The target is the TY5A protein from Dinophyceae, or possibly one domain of it.

Target sequence: MAALRVSVKLGKETTDLDFDNAEATLGDLRSKIEQDMSLAKAKQQLICAGRRWQGIAFTDSLTLREAAGAKGLKDVDGVKTIHVMLIPPAPSAGVGDTDEVSRCAAQVGEAREIVAKLPDTKSDEARKAVLLAQDLLVKASTALDNLDLVGAQRERRRDLLKQIEAVEQDIEAKKRT

Starting binder sequence: NKEEEEELEEFKELAEEIFKLFEKYRSEEYFELFIEIYKDAVEDKSEEQREEYRKIFEYYLEKFLREL

Co-folded model of the target and the binder:
């Protein structure tokens, strides 16, 4: 008997994924979707209880119980069950998806400006600004990972991912001061 | 409260994103997803909260229908 079941809806299809560990994580779910539903982790966009599992709050180490919360965890025929939905993957973005790379670059630039303007003193305002910057960076990196890029655009993505890391390092350095 | 306002804003952002996918790719699966997301989002909400979700839902439902 499964310790936890995740019912994954993609379009009209529903796939039940069973876990032996009640503390299964979002990373475990993404691996199982990749294996059982043949959908690359980078293309997985999950929704639960009207909330997209995206951004800084939804890392791979987060347990599925924590991600779903009390509202998302149901008893279905004696099995603890979480209902999630996948956003149907877009048809291949392929060669020429340059507008999306530019949008991601703008998100990284916005995050950098937020971090550059952070005050040296800790406050609720400063904390919220950090969370906004981190959310922009996670959204940008996730979107970049979803793109099928070739040639110079692959190099641009690599550069943007390095920029994301640099801004994240700046955030961590400011937290220590 | 602030958590309820943030949750509502996240729903609005999600609806906009799904609509843009529908607008770009014209797959019925995005419209069906939008409907299911709304149903799931309001399941455990109070009547007062549901009214705010319904306003957002109706706004995007009209946008979806205009794109037919």
């Amino acid at each position: 008997m499964a310790a936890l079941r995740v019912s994954v809806k993609l379009g009209k299809e529903t796939t039940d994924l069973d876990f032996d560990n009640a503390e299964a994580t979002l990373g475990d779910l993404r691996s199982k979707i990749e294996q059982d539903m043949s959908l690359a982790k980078a293309k997985q966009q999950l929704i639960c209880a009207g909330r997209r599992w995206q951004g800084i709050a939804f890392t791979d180490s987060l347990t599925l119980r924590e991600a779903a919360g009390a509202k998302g965890l149901k008893d279905v025929d004696g099995v603890k069950t979480i209902h999630v939905m996948l956003i149907p993957p877009a048809p291949s973005a392929g060669v020429g998806d340059t507008d999306e790379v530019s949008r991601c670059a703008a998100q990284v630039g916005e995050a950098r400006e937020i971090v550059a303007k952070l005050p040296d003193t800790k406050s609720d305002e400063a904390r919220k600004a950090v969370l906004l910057a981190q959310d922009l960076l996670v959204k940008a990196s996730t979107a970049l990972d979803n793109l099928d890029l070739v040639g110079a655009q692959r190099e641009r993505r690599r550069d943007l991912l390095k920029q994301i890391e640099a801004v994240e390092q700046d955030i961590e350095a400011k937290k220590r001061t | 409260n602030k958590e309820e306002e943030e949750e509502l804003e996240e729903f609005k952002e999600l609806a906009e994103e799904i609509f843009k996918l529908f607008e770009k790719y014209r797959s019925e699966e995005y419209f069906e997803l939008f409907i299911e997301i709304y149903k799931d989002a309001v399941e455990d909400k109070s009547e007062e909260q549901r009214e705010e979700y319904r306003k957002i839902f109706e706004y995007y439902l009209e946008k979806f229908l205009r794109e037919l």

All structures and binding effects described here are computed, and only experiments could confirm them.

Threonine in place of Leu14 and tyrosine in place of Asp44 in the binder produce looser predicted binding than the starting design, which remains the parent. Thr14, in helix 1, still meets the target's Ile47 and Arg52, but being smaller and more polar may cover them less well. Tyr44, in helix 2, trades a salt bridge with target Lys74 for packing against it, and the binder's Ile18 loses contact with target Ile87.

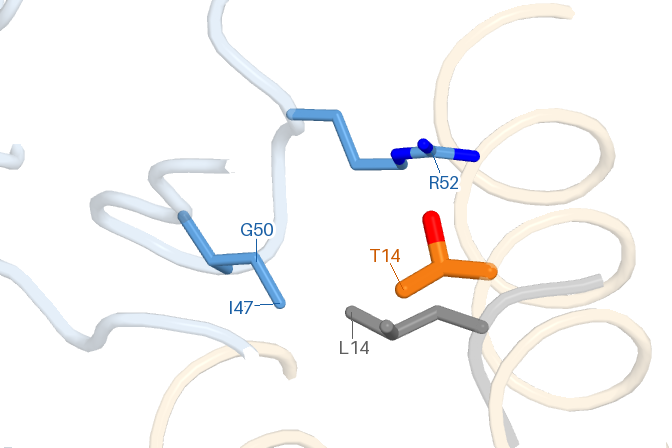
Threonine in place of Leu14 near Ile47, Gly50 and Arg52, with the old side chain gray, the new one orange and target residues blue. These views use one predicted model apiece and draw its polar contacts as dashes; the description keeps to bonds found in a majority of the models.

Methionine in place of both Ile18 and Leu21, with glutamine in place of Glu32, leaves a binder predicted to be about as good, so the parent stays. Met18 preserves hydrophobic packing on target Ile87, while positions 21 and 32 only graze the target before and after. The binder's Asp40 loses its contacts with target Met85 and the Ala49 backbone, at no evident net cost.

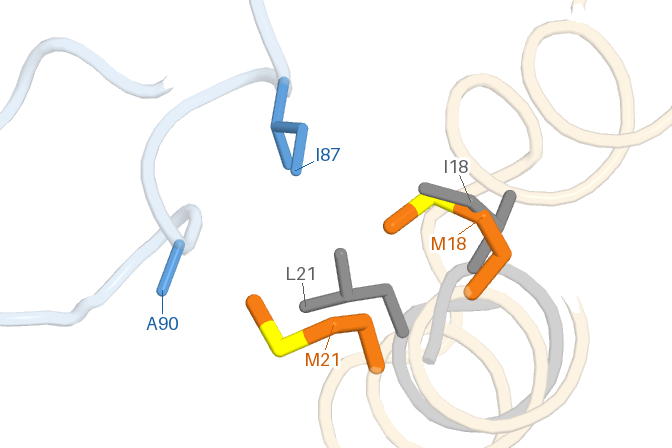
Methionine in place of Ile18 and Leu21, beside target Ile87 and Ala90.

With aspartate in place of Glu13, valine in place of Glu17 and tyrosine in place of Asp44, predicted binding is improved, and this variant becomes the parent. Position 13 hardly touches the target either way. Val17 packs on target Arg52 and Tyr44 on target Lys74, each replacing a salt bridge, and Tyr44 also hydrogen-bonds to that lysine. The long hydrocarbon stems of these basic residues may suit nonpolar partners. Tyr44's presence here also suggests that Thr14 was the earlier liability.

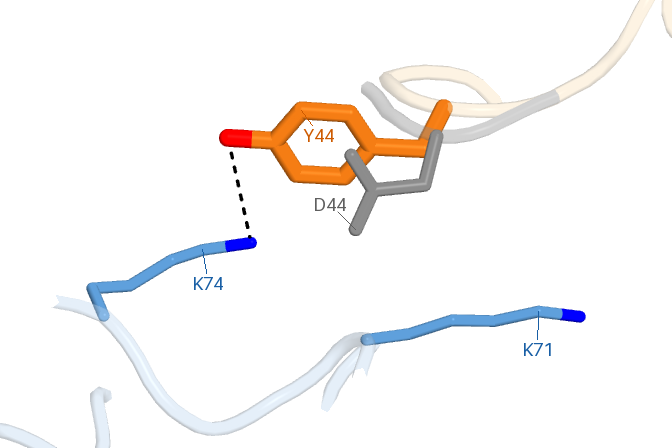
Tyrosine in place of Asp44, beside target Lys71 and Lys74.

Methionine in place of Tyr30, glutamine in place of Glu36 and threonine in place of Glu43, all in helix 2, strongly disfavor predicted binding, and no reliable complex emerges. In the parent, Tyr30 packs on target Pro88 and hydrogen-bonds to its backbone, while Glu36 pairs with target Lys9. Methionine lacks the hydroxyl and glutamine the charge, so either loss could matter. Glu43 only brushes target Lys74.

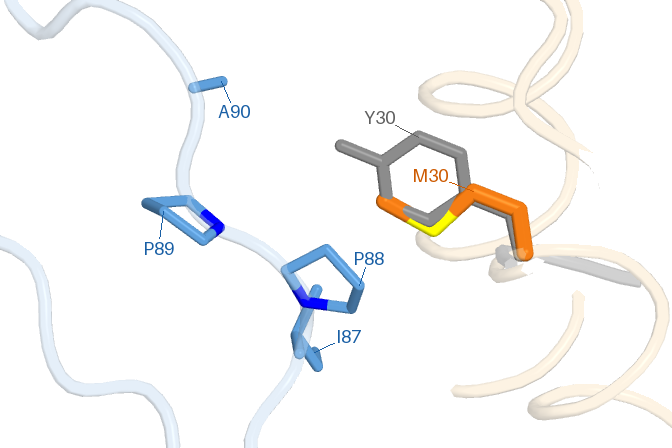
Methionine in place of Tyr30, with target Ile87, Pro88, Pro89 and Ala90.

Aspartate in place of Glu7 and valine in place of Ile37 produce tighter predicted binding than the parent, and both are carried forward. Each shortens a side chain while keeping its role: Asp7, in helix 1, forms a salt bridge with target Lys71, and Val37, in helix 2, packs on target Ile47. The binder's Leu14 gains contact with target Arg51, while its Asp40 stops packing on Ala49. The helices may sit more snugly, but the contacts offer no clear explanation.

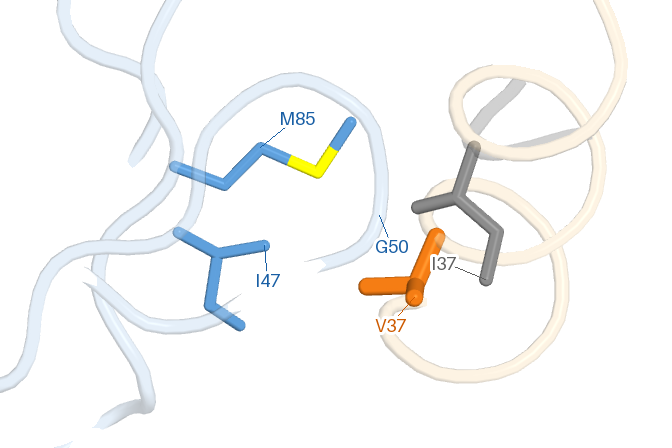
Valine in place of Ile37, near target Ile47, Gly50 and Met85.

Isoleucine in place of Glu10, aspartate in place of Glu29 and asparagine in place of Leu33 leave a much weaker predicted binder. Ile10 still packs on target Arg51 but cannot form the salt bridge, and Asp29 stays against target Pro88. The likeliest cause lies at position 33 in helix 2, where leucine covers the target's hydrophobic Ile47, Met85 and Ile87. Polar asparagine abandons these and touches only Pro88.

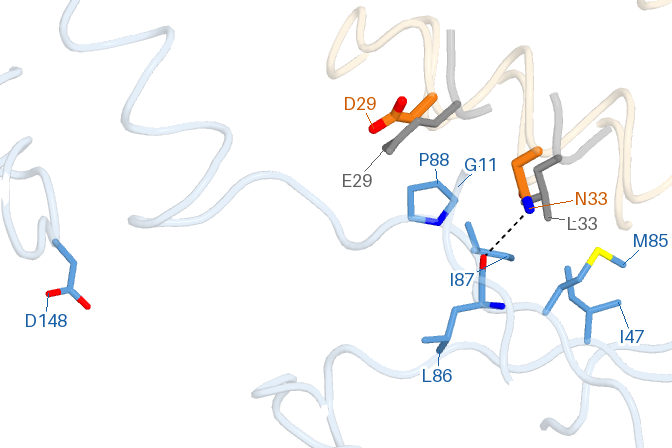
Asparagine in place of Leu33 and aspartate in place of Glu29, near target Ile47, Met85, Ile87 and Pro88.

With alanine in place of Glu29 and leucine in place of Tyr44, predicted binding is essentially unchanged, and the parent is kept. Alanine still reaches target Pro88, suggesting that position 29 needs neither length nor charge. Leu44 packs on target Lys71 instead of Lys74, so either lysine's stem seems an acceptable partner.

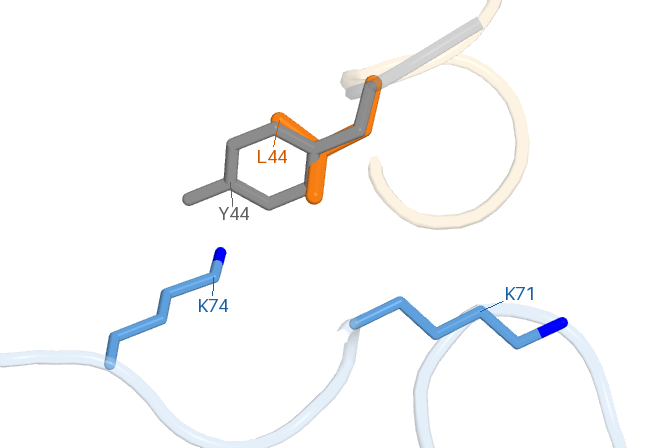
Leucine in place of Tyr44, beside target Lys71 and Lys74.

Arginine in place of Glu10, histidine in place of Phe11 and isoleucine in place of Tyr44 have a roughly neutral influence on predicted binding and are not retained. Arg10 sets a positive charge beside target Arg51, but compensation may come from new salt bridges, binder Asp7 to Arg51 and binder Glu32 to target Lys12. His11 hydrogen-bonds to the backbone of target Gly50, which phenylalanine only grazes, and Ile44 shifts to target Lys71.

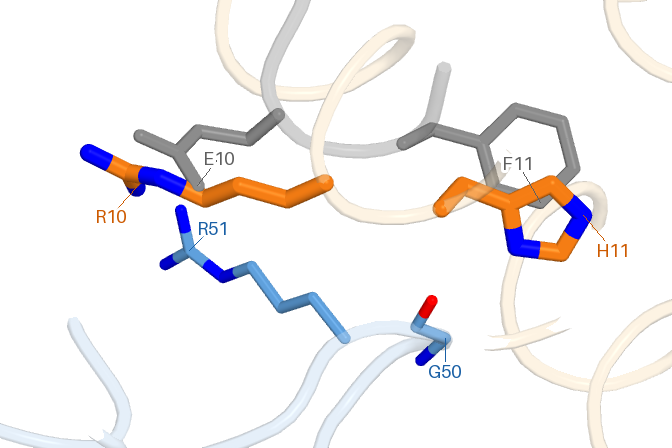
Arginine in place of Glu10 and histidine in place of Phe11, beside target Gly50 and Arg51.

Leucine in place of Tyr30, arginine in place of Glu32 and serine in place of Asp40 produce far looser predicted binding than the parent. Leu30 still touches target Pro88 but loses Ile87 and the hydrogen bonds to the Pro88 and Pro89 backbone. Arg32 brings a like charge close to target Lys12. Ser40 keeps the hydrogen bond to target Ala49 but leaves Met85. The missing tyrosine is a plausible cause, though repulsion may add to it.

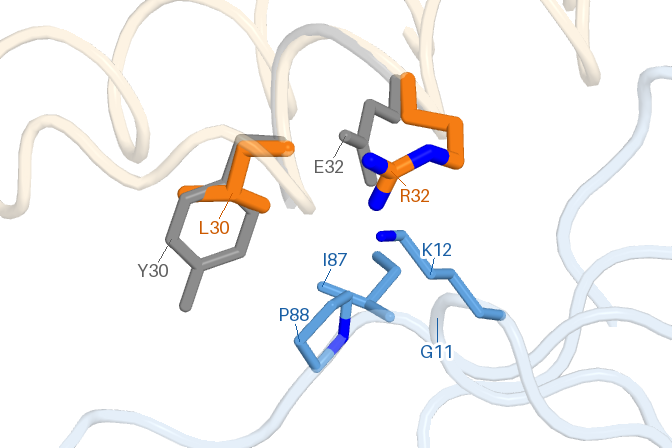
Leucine in place of Tyr30 and arginine in place of Glu32, near target Lys12, Ile87 and Pro88, with the parent superimposed on the new pose.

Aspartate in place of Glu10 and isoleucine in place of Phe11 leave a weaker predicted binder. Asp10 touches target Arg51 without forming the salt bridge, perhaps because it is too short, and unlike the Arg10 variant this one gains no replacement ion pair. Ile11, like phenylalanine, only skims target Gly50.

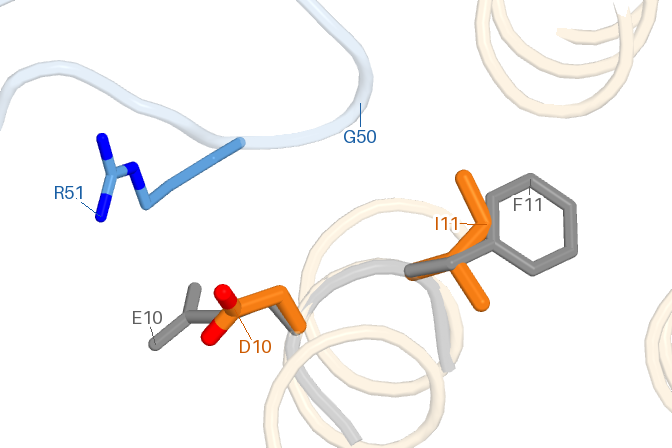
Aspartate in place of Glu10 and isoleucine in place of Phe11, beside target Gly50 and Arg51, with the parent superimposed on the new pose.

With methionine in place of Glu29, asparagine in place of Asp40 and aspartate in place of Tyr44, predicted binding is severely impaired. Met29 adds contact with target Leu10, but Asn40 loses the hydrogen bond to the target's Ala49 backbone. Asp44 exchanges packing on target Lys74 for a salt bridge with Lys71, and the binder's Glu10 loses its bridge to target Arg51. These extra contacts apparently cannot offset the losses, which no single substitution can be shown to cause.

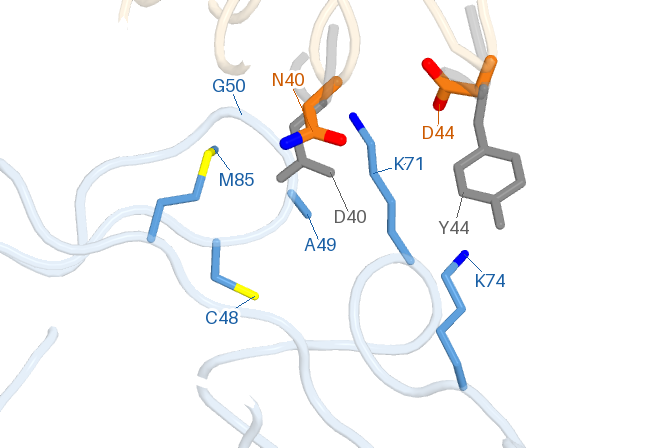
Asparagine in place of Asp40 and aspartate in place of Tyr44, near target Ala49, Lys71, Lys74 and Met85.

Glycine in place of Tyr30, serine in place of Glu36 and glutamine in place of Val37 strongly disfavor predicted binding, leaving no dependable pose. Together they remove the ring against target Pro88, the charge facing Lys9 and the nonpolar partner of Ile47. Glycine may also destabilize helix 2.

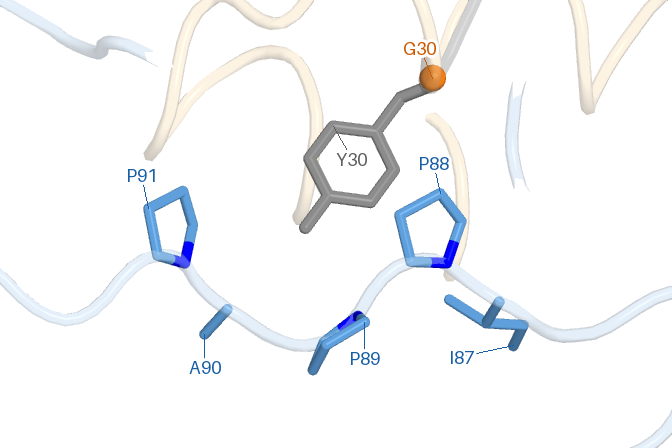
Glycine in place of Tyr30, superimposed on the parent's pose beside target Ile87 through Pro91.

Glutamine in place of Asp7, aspartate in place of Glu29 and valine in place of Ala41 produce predicted binding equivalent to that of the parent, which stays. Salt bridges from binder positions 7 and 36 to target Lys71 and Lys9 disappear, while Asp29 and Glu32 form new ones with target Lys12. Val41, in helix 2, packs on target Gly50. Individual ion pairs thus appear exchangeable, and Asp29 looks an unlikely cause of the Asn33 variant's decline.

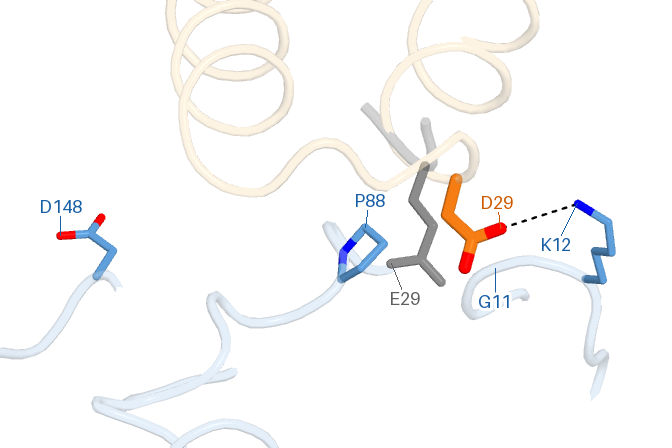
Aspartate in place of Glu29, near target Gly11, Lys12 and Pro88.

Asparagine in place of Asp7, proline in place of Leu14 and glutamine in place of Tyr30 leave a far weaker predicted binder, whose position on the target is uncertain. Proline probably distorts helix 1 where leucine rests on target Ile47, Arg51 and Arg52, and glutamine offers no ring to target Pro88. Losing the charge that faces target Lys71 may matter less, since Gln7 was tolerated.

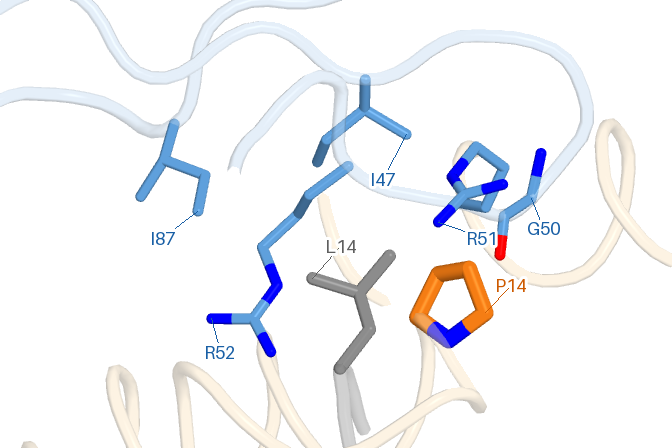
Proline in place of Leu14, superimposed on the parent's pose near target Ile47, Arg51 and Arg52.

With serine in place of Phe11 and tryptophan in place of Arg26, predicted binding is about unchanged, and neither is kept. Ser11 hydrogen-bonds to the target's Gly50 backbone, and Trp26 reaches from a previously uninvolved binder loop to target Arg156. However, the binder shifts, drawing its Leu33 and Glu36 off target Met85, so gains and losses may cancel.

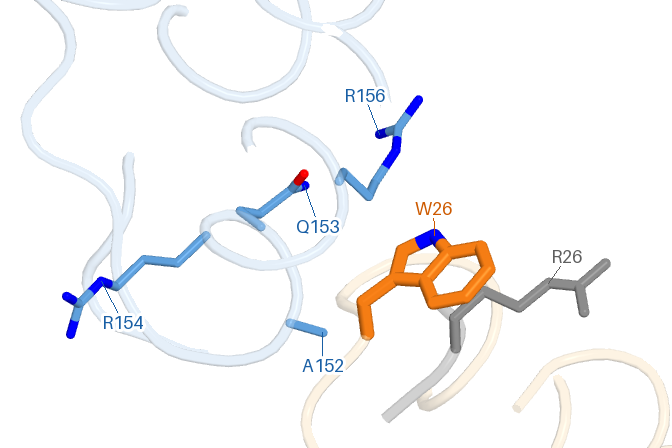
Tryptophan in place of Arg26, near target Ala152, Gln153, Arg154 and Arg156.

Phenylalanine in place of Leu33, tyrosine in place of Lys45 and glutamine in place of Leu68 favor predicted binding, giving a new parent. The larger Phe33 keeps the target's Ile47, Met85 and Ile87 and extends to Leu86 and Pro88, while neighboring Val37 moves from Ile47 to Met85. Tyr45, in the loop after helix 2, replaces a like-charge encounter with target Lys71 by packing, and hydrogen-bonds to the Ala49 backbone. Either aromatic residue could explain the gain, as position 68 makes no lasting contact.

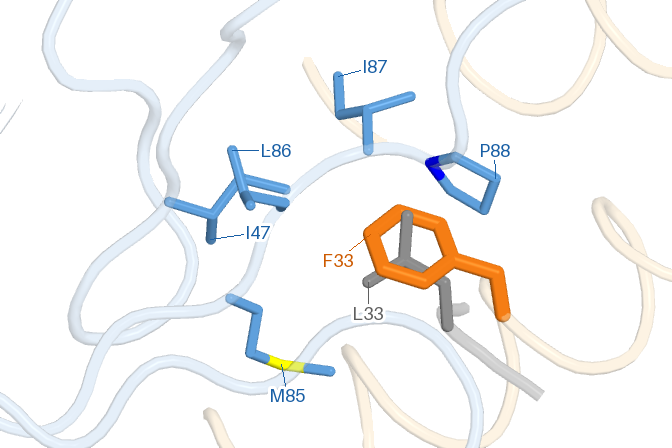
Phenylalanine in place of Leu33, against target Ile47, Met85, Leu86, Ile87 and Pro88.

Glutamate in place of Phe11, phenylalanine in place of Leu14 and glutamine in place of Glu36 produce far looser predicted binding than the parent, with no trustworthy pose. Glu11 introduces a charge where the ring now packs on target Gly50, Phe14 may crowd the space beside target Ile47 and Arg52, and Gln36 forfeits the salt bridge to target Lys9.

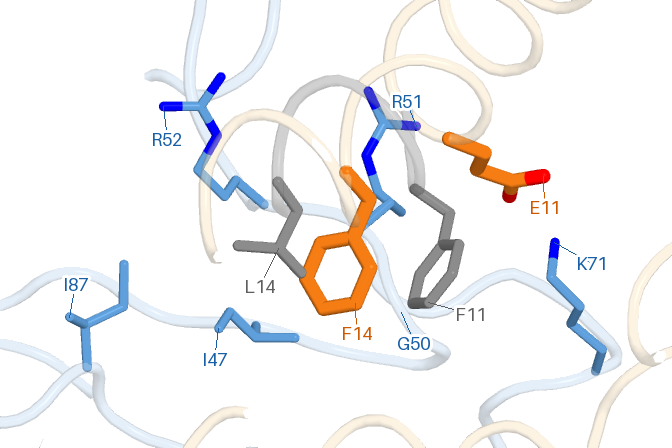
Phenylalanine in place of Leu14 and glutamate in place of Phe11, superimposed on the parent's pose near target Ile47, Gly50 and Arg52.

The best design is therefore the parent carrying Asp7, Asp13, Val17, Phe33, Val37, Tyr44, Tyr45 and Gln68. It is predicted to bind far better than the starting design, with a confidently modelled interface.

Final binder sequence: NKEEEEDLEEFKDLAEVIFKLFEKYRSEEYFEFFIEVYKDAVEYYSEEQREEYRKIFEYYLEKFLREQ

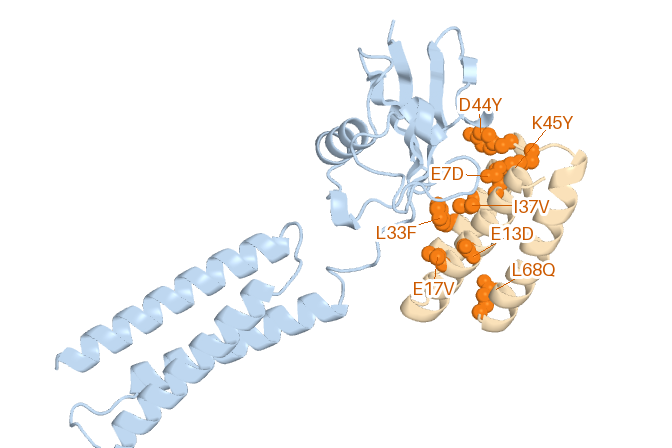
The final complex, with the target pale blue, the binder pale orange and side chains that differ from the start shown as orange spheres.

The predictions favor a binder that covers the target's Ile47, Met85, Ile87 and Pro88 with nonpolar side chains: phenylalanine at binder position 33, flanked by leucine at 14 and valine at 37. They also favor tyrosine at 30, hydrogen-bonding to the target's Pro88 and Pro89 backbone. Every variant replacing Tyr30, Leu14 or Glu36 fares worse, although always alongside other substitutions.

Around this core, the predictions favor acidic residues at binder positions 7, 10 and 36, facing target Lys71, Arg51 and Lys9, and bulky uncharged residues at 44 and 45, against target Lys71 and Lys74. Positions 11 and 29 accept several side chains. The changes to avoid are polar residues in the hydrophobic core, proline or glycine within the contacting helices, and the loss of a salt bridge with nothing gained in return.